# Design review: a minibinder against the LexA repressor

The starting design was an 82-residue helical minibinder modelled against the LexA repressor. All structures and outcomes here were computed rather than measured, so every binding effect is a prediction.

Target: MTKLSKRQLDILRFIKAEVKSKGYPPSVREIGEAVGLASSSTVHGHLARLETKGLIRRDPTKPRAIEILDEEVDIPQSQVVNVPVIGKVTAGSPITAVENIEEYFPLPDRMVPPDEHVFMLEIMGDSMIDAGILDKDYVIVKQQNTANNGEIVVAMTEDDEATVKRFYKEDTHIRLQPENPTMEPIILQNVSILGKVIGVFRTVH

Starting design: MSLEELREAMKRFLRRAEAELRRAVEGGSRRGFDRLVEELGRAFMEQFEGPDEQLEAVDEYQYDFDMRIYYFRAELEERLAQ

Predicted structure:
Amino acid sequence: MTKLSKRQLDILRFIKAEVKSKGYPPSVREIGEAVGLASSSTVHGHLARLETKGLIRRDPTKPRAIEILDEEVDIPQSQVVNVPVIGKVTAGSPITAVENIEEYFPLPDRMVPPDEHVFMLEIMGDSMIDAGILDKDYVIVKQQNTANNGEIVVAMTEDDEATVKRFYKEDTHIRLQPENPTMEPIILQNVSILGKVIGVFRTVH
Amino acid sequence: MSLEELREAMKRFLRRAEAELRRAVEGGSRRGFDRLVEELGRAFMEQFEGPDEQLEAVDEYQYDFDMRIYYFRAELEERLAQ
């Protein structure tokens, strides 16, 4: 059985599904959009690798000339998304920059919003204890740079440190509210939002 | 190439790619940004092909690569909307 990466399995599944439903294979652009590849050159690269492995045949001069050669393309798996776990947050770079990532954690794809990018962050401290977020929890964060009032966000402070708080935009300022009665809110004129907390992962011992 | 050497090479690639993407955003051109994205994508695929036991590592760094592109594309679009 030929070993494939998750991305390559996703490509094969998409091609098979499209041929079954539409009667012809998808374009390179459609493949890239379906599997989340930002560059058509990377799609071409994966298609070339699949062809070398004997799983597809194609004519690269024709946009829809892809043939799947392996009837066992319905390979189980790909119900998970490998989510980057962020260990260090630095100002001026993307949260998922390679130097910030400690590991990747597989989540079921049903826990990740479709067509959204997520990361995970380990919680240090108890500022959100009344929201049920405890020290050493991992939060699942939907990457975004805006927030609505009352949402729990990951925000960057001026000290280049990330904080997790409830977000409120008020008339003259932004308030980052701890969910801990012993702690004071943080009052800011501007804030860098890194994402919205959408879940919590905790192992219980 | 050992897995450790491969990971280090991919990290170096992504750091260089990030610097180029940031400069392309500052340049303010969608066409320039999109051209760079295609060049970087091609370069990544040409440089990082490993044996089957290394496929998961390459896939992890490709995810990181795509996330950086999406981040900087969003920043470019915000800049162009002003």

The binder's third helix supplied most of the interface, reaching from the target's N-terminal residues to its C-terminal region. The second helix lay against target residues S39 to R49, and the first touched target P94 and V98. Each round modified the incumbent, the best design so far.

## Round 1: E60F, D66T, I69F

The predicted outcome of E60F, D66T and I69F was a large loss. Binder E60 had rested on target Y104, I69 on target A38, and D66 had formed a salt bridge with target R7. Threonine cannot supply that charge, but the variant had no reliable placement from which to assign blame.

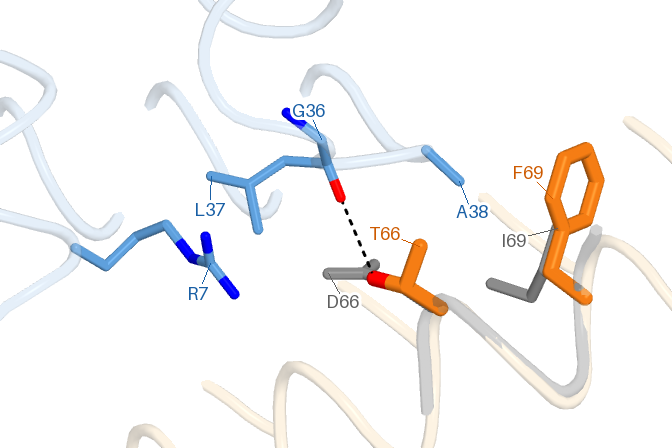
D66T and I69F near target R7, G36, L37 and A38, with old side chains gray, new ones orange and target residues blue. The close-ups each come from a single predicted structure, whose polar contacts are dashed; a bond that most other predictions lack is treated as absent in the text.

## Round 2: D52Y, Y70S

For predicted binding, D52Y with Y70S was harmful. Binder D52 had paired with target K53, while Y70 had covered target A38 and H117. A charge and a broad ring disappeared together, and the modelled arrangement became uncertain.

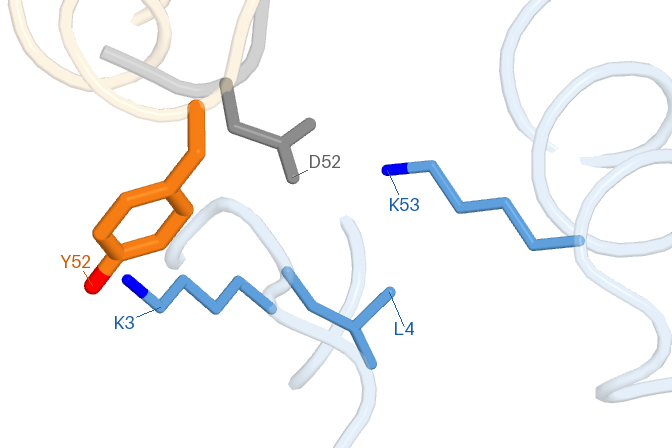
D52Y near target K3, L4 and K53.

## Round 3: M45V, I69V, Y70D

M45V, I69V and Y70D were predicted to reduce affinity sharply. Binder M45 had stretched across target T42, G45, H46 and R49, a span probably beyond valine. The other substitutions shrank the side chains over target A38. No dependable complex emerged.

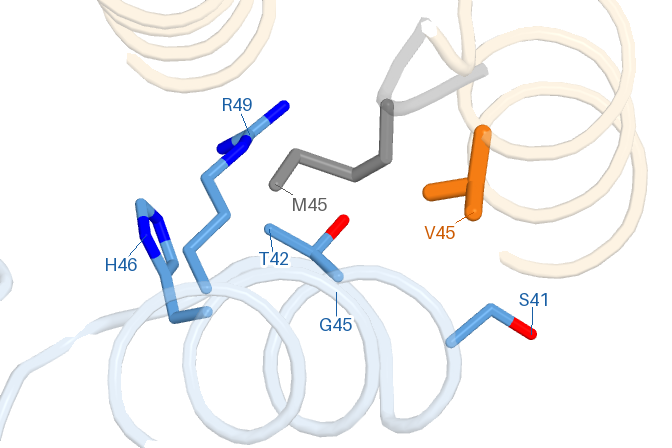
M45V near target S41, T42, G45, H46 and R49.

## Round 4: E60Y, Y70F

As far as modelled binding went, E60Y with Y70F was neutral. Binder Y60 only grazed target N82, where glutamate had lain against target Y104. Binder F70 stayed against target G36 and A38, but lost the H117 contact and the hydrogen bond to G36's backbone. Neither substitution was kept.

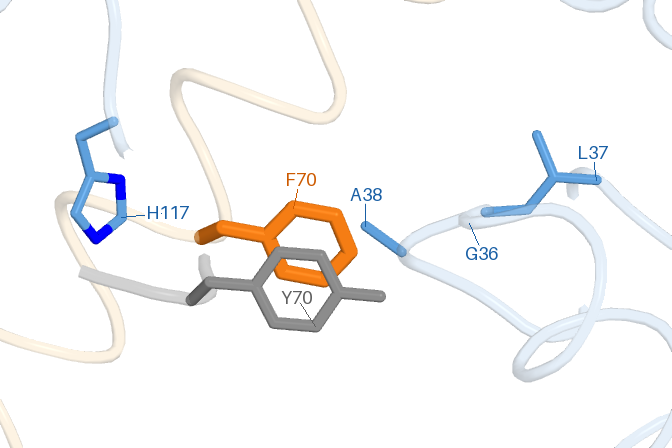
Y70F near target G36, L37, A38 and H117.

## Round 5: E38K, E49K, F72E

The computed verdict on E38K, E49K and F72E was a heavy loss, with no trustworthy pose. Binder E38 had hydrogen-bonded to target S39, S40 and S41, and lysine cannot accept hydrogen bonds as a carboxylate does. E49K also put positive charge beside target R49, while F72E removed a ring from target P94.

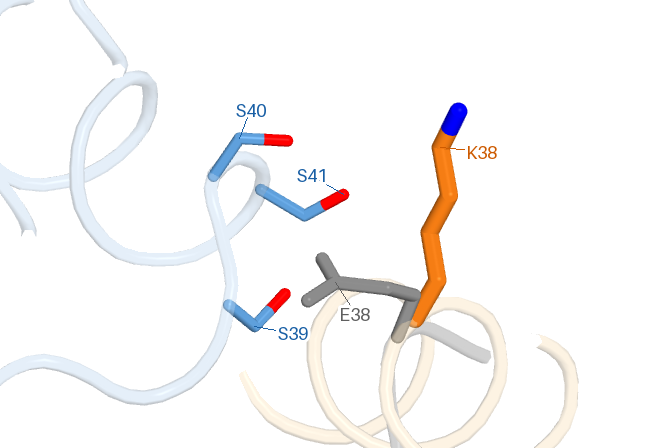
E38K near target S39, S40 and S41.

## Round 6: V37P, D52E

V37P with D52E brought a large predicted loss in target engagement and left the placement unresolved. Proline may have distorted the binder's second helix beside target S39. Glutamate preserved the charge of binder D52, but its extra length may have fitted target K3 and K53 poorly.

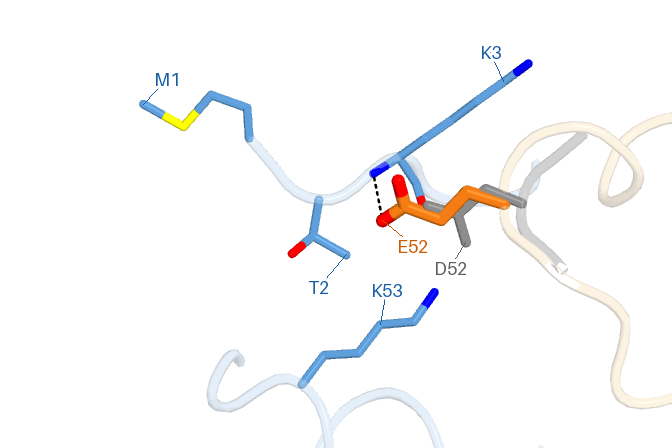
D52E near target M1, T2, K3 and K53.

## Round 7: Q47E, Y70F

For predicted binding, Q47E with Y70F was beneficial. Binder position 47 made no lasting target contact before or after. F70 sat against target G36, A38 and H117 without tyrosine's hydrogen bond. Elsewhere, binder Y63 gained a hydrogen bond to target V118's backbone, and M67 reached target T96 and Q143.

Y70F had also appeared in a neutral pair, so it could not take sole credit. Both substitutions entered the incumbent.

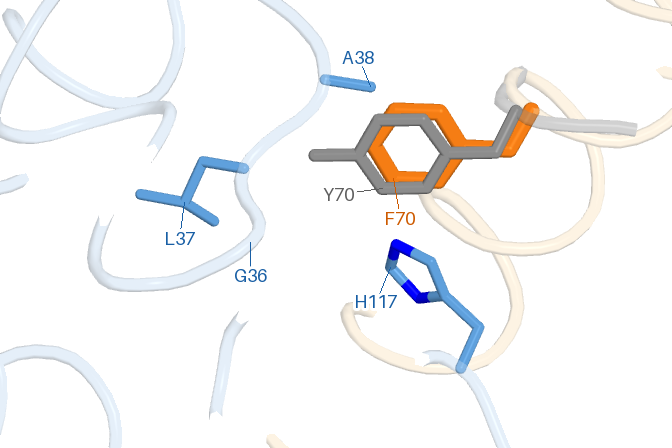
Y70F beside target G36, L37, A38 and H117.

## Round 8: L55F, D59E

L55F and D59E were predicted to weaken binding greatly. Binder L55 had nestled against target K3 and L4, while D59 had brushed target S5, K6 and R7. Both side chains grew, so crowding was plausible, though the model was too uncertain to show it.

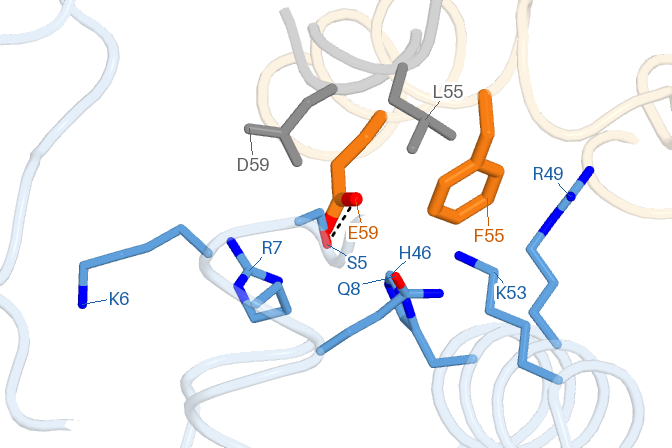
L55F and D59E near target S5, K6, R7, Q8, H46, R49 and K53.

## Round 9: G32A, D64V, F65L

As far as modelled binding went, G32A, D64V and F65L were strongly beneficial. Binder D64 had hydrogen-bonded to target V98's backbone, whereas V64 packed against target P84, I101 and Y104. Valine probably suited this largely nonpolar patch better than a carboxylate, which is costly to bury.

Binder A32 and L65 made no persistent target contact, although alanine may have steadied the second helix. No substitution was isolated, and all three were carried forward.

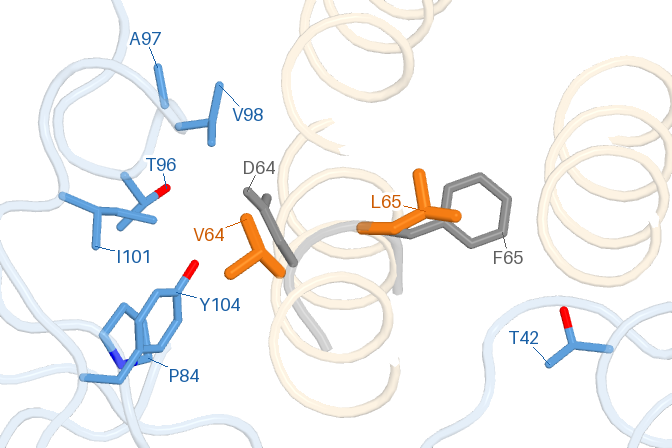
D64V and F65L near target T42, P84, T96, A97, V98, I101 and Y104.

## Round 10: R42L, E60Q

The computed verdict on R42L with E60Q was neutral. Binder position 42 merely skimmed target S41 either way. Binder Q60 still lay against target N82 and Y104 but lost glutamate's hydrogen bond to N82, suggesting that bond was dispensable. The incumbent stood.

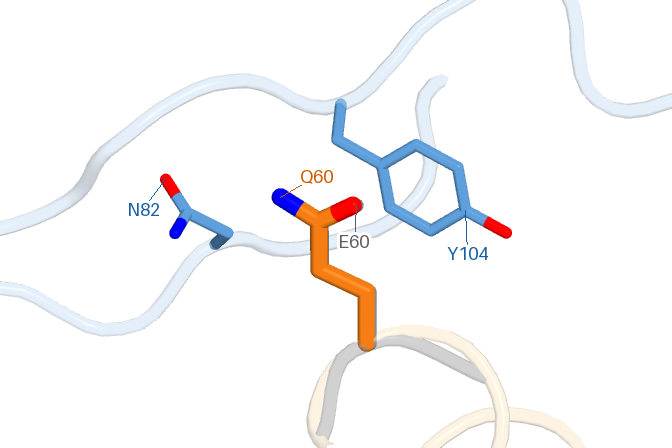
E60Q near target N82 and Y104.

## Round 11: E60Q, R68I, F70R

The predicted outcome of E60Q, R68I and F70R was essentially no change. Binder Q60 behaved as before, and I68 kept target P94 but lost arginine's contacts with target T96. Binder R70 left target G36, L37 and A38, holding H117 and reaching Q143. Its long side chain may have offered alternative packing. None was retained.

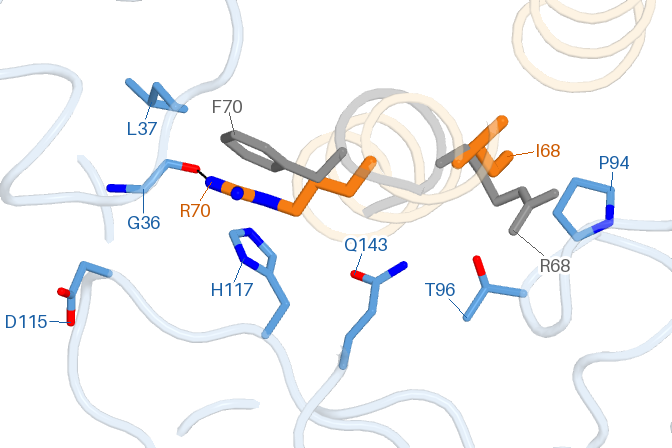
F70R and R68I near target G36, L37, P94, T96, D115, H117 and Q143.

## Round 12: L55R, R68L, F70R

For predicted binding, L55R, R68L and F70R were harmful. Binder L68 and R70 made the same contacts as their counterparts in the previous round. That pointed tentatively to binder R55, which shifted from target K3 and L4 to L4 and S5, bringing positive charge to an already basic segment.

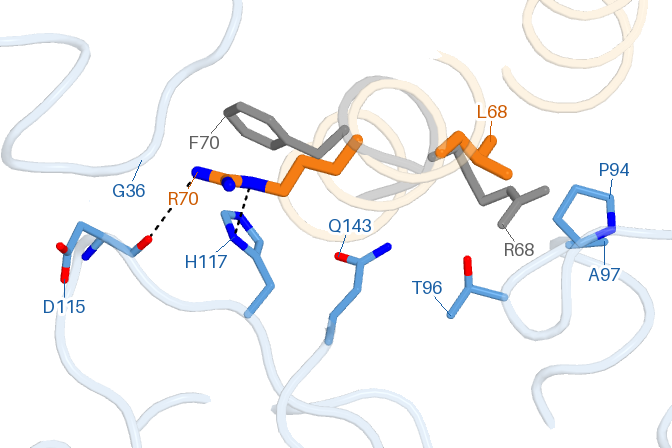
F70R and R68L near target G36, P94, T96, A97, D115, H117 and Q143.

## Round 13: L55R, E56R, F70Y

L55R, E56R and F70Y were predicted to reduce affinity severely, and no credible pose remained. Binder R55 again replaced the leucine beside target K3 and L4, while E56R removed the carboxylate bonded to target N82. Tyrosine at binder position 70 had been accommodated in the starting design, making the arginines likelier causes.

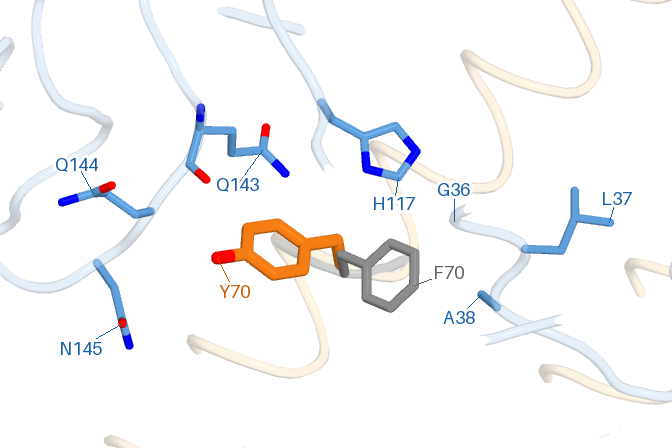
F70Y, with the variant laid onto the earlier design's pose, near target G36, L37, A38, H117, Q143, Q144 and N145.

## Round 14: E53S, E56L, Y63R

As far as modelled binding went, E53S, E56L and Y63R were highly detrimental. Binder S53 lost a marginal contact with target K3, and L56 touched target N82 without hydrogen bonding. Binder R63 kept target V81 but surrendered tyrosine's contacts with P84, H117 and the V118 backbone. It also approached target R7, so repulsion probably compounded the lost packing.

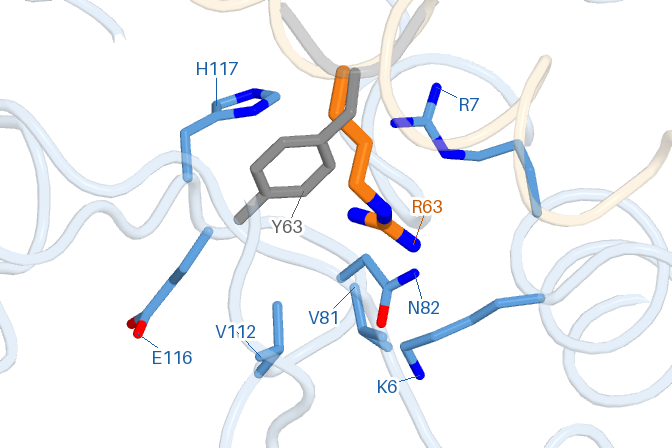
Y63R near target K6, R7, V81, N82, V112, E116 and H117.

## Round 15: E38W, V64M, D66T

The computed verdict on E38W, V64M and D66T was a large loss. The binder gave up the carboxylates facing the target's serines and R7, and put a longer side chain at the target's P84 patch. Without a convincing pose, these effects could not be separated.

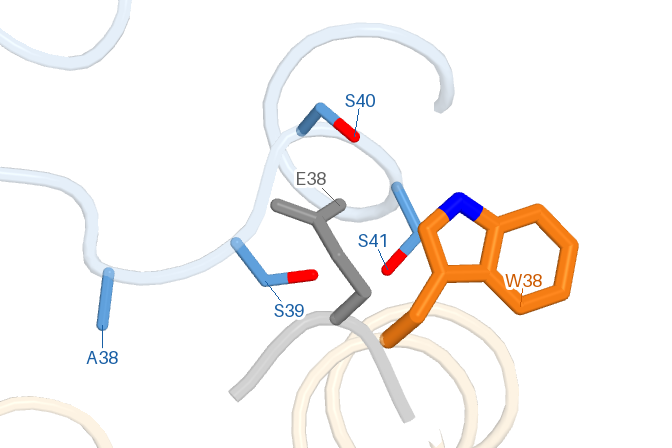
E38W near target A38, S39, S40 and S41.

## Round 16: M67E, R73Y

M67E with R73Y produced a steep predicted loss in target engagement. Binder M67 had packed among target P84, T96, H117 and F119, whereas glutamate held no stable contact, probably because its charge suited that site poorly. Binder Y73 lost only arginine's faint touch on target A38, making M67E the stronger suspect.

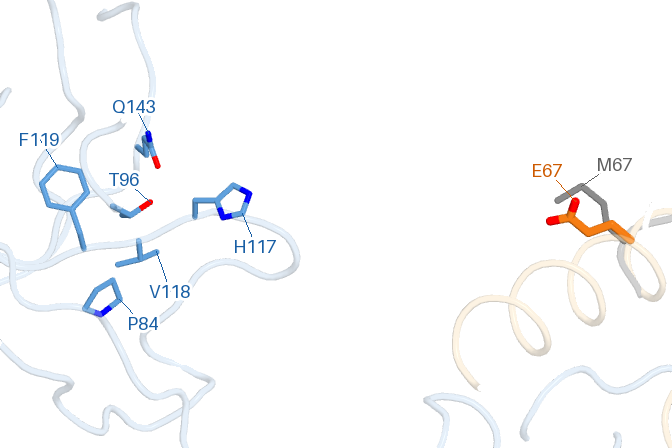
M67E near target P84, T96, H117, V118, F119 and Q143.

## Round 17: R42Q, E60M, D66T

For predicted binding, R42Q, E60M and D66T were very harmful. Binder Q42 remained peripheral, and M60 preserved the packing on target N82 and Y104, though not the hydrogen bond. Binder T66 lost the salt bridge to target R7 and the hydrogen bond to target A38's backbone. Every variant containing D66T fell far behind, implicating it without isolating it.

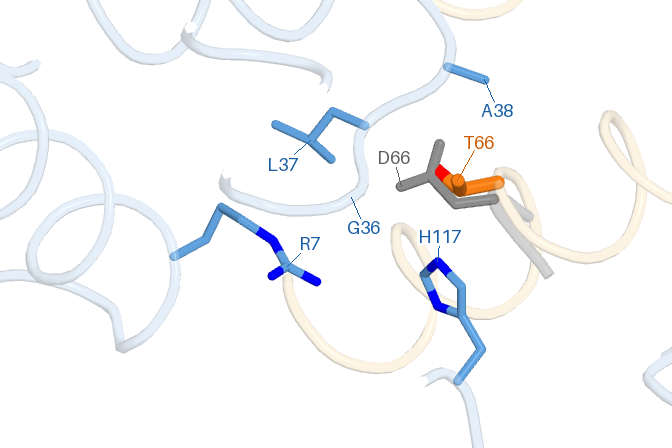
D66T near target R7, G36, L37, A38 and H117.

## Final design: G32A, Q47E, D64V, F65L, Y70F

The best design came from round 9. It had a confidently modelled interface and was predicted to bind far better than the start.

Final sequence: MSLEELREAMKRFLRRAEAELRRAVEGGSRRAFDRLVEELGRAFMEEFEGPDEQLEAVDEYQYVLDMRIFYFRAELEERLAQ

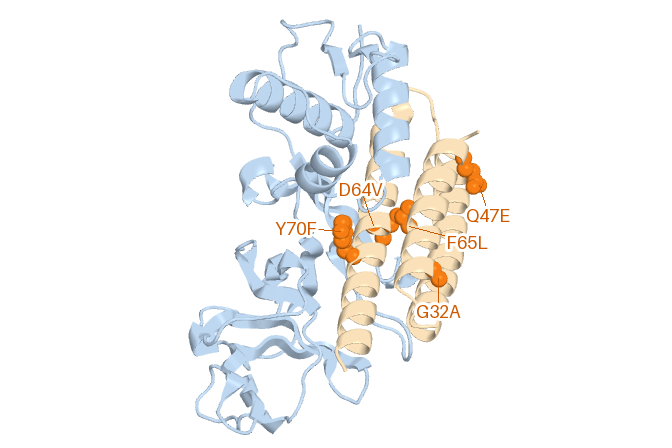
The whole final complex, with the target pale blue, the binder pale orange and side chains that differ from the start as orange spheres.

## What the target wants

The predictions favored a nonpolar face on the binder's third helix: valine at 64 against target P84, I101 and Y104, methionine at 67 near target F119, and tyrosine at 63 over target V81 and P84. Phenylalanine suited binder position 70, although arginine was tolerated in one combination.

Around that face, they favored keeping binder E38 at the target's serines, D66 at target R7, D52 and L55 at the target's N-terminus, E56 at target N82, and M45 along the target helix bearing H46. Binder positions 42, 60 and 68 appeared more permissive.

The models argued against charge at binder positions 64 and 67, arginine at 55, 56 or 63, proline at 37, and replacing the carboxylates at 38 and 66. Because substitutions always came in groups, each of these preferences remained an inference.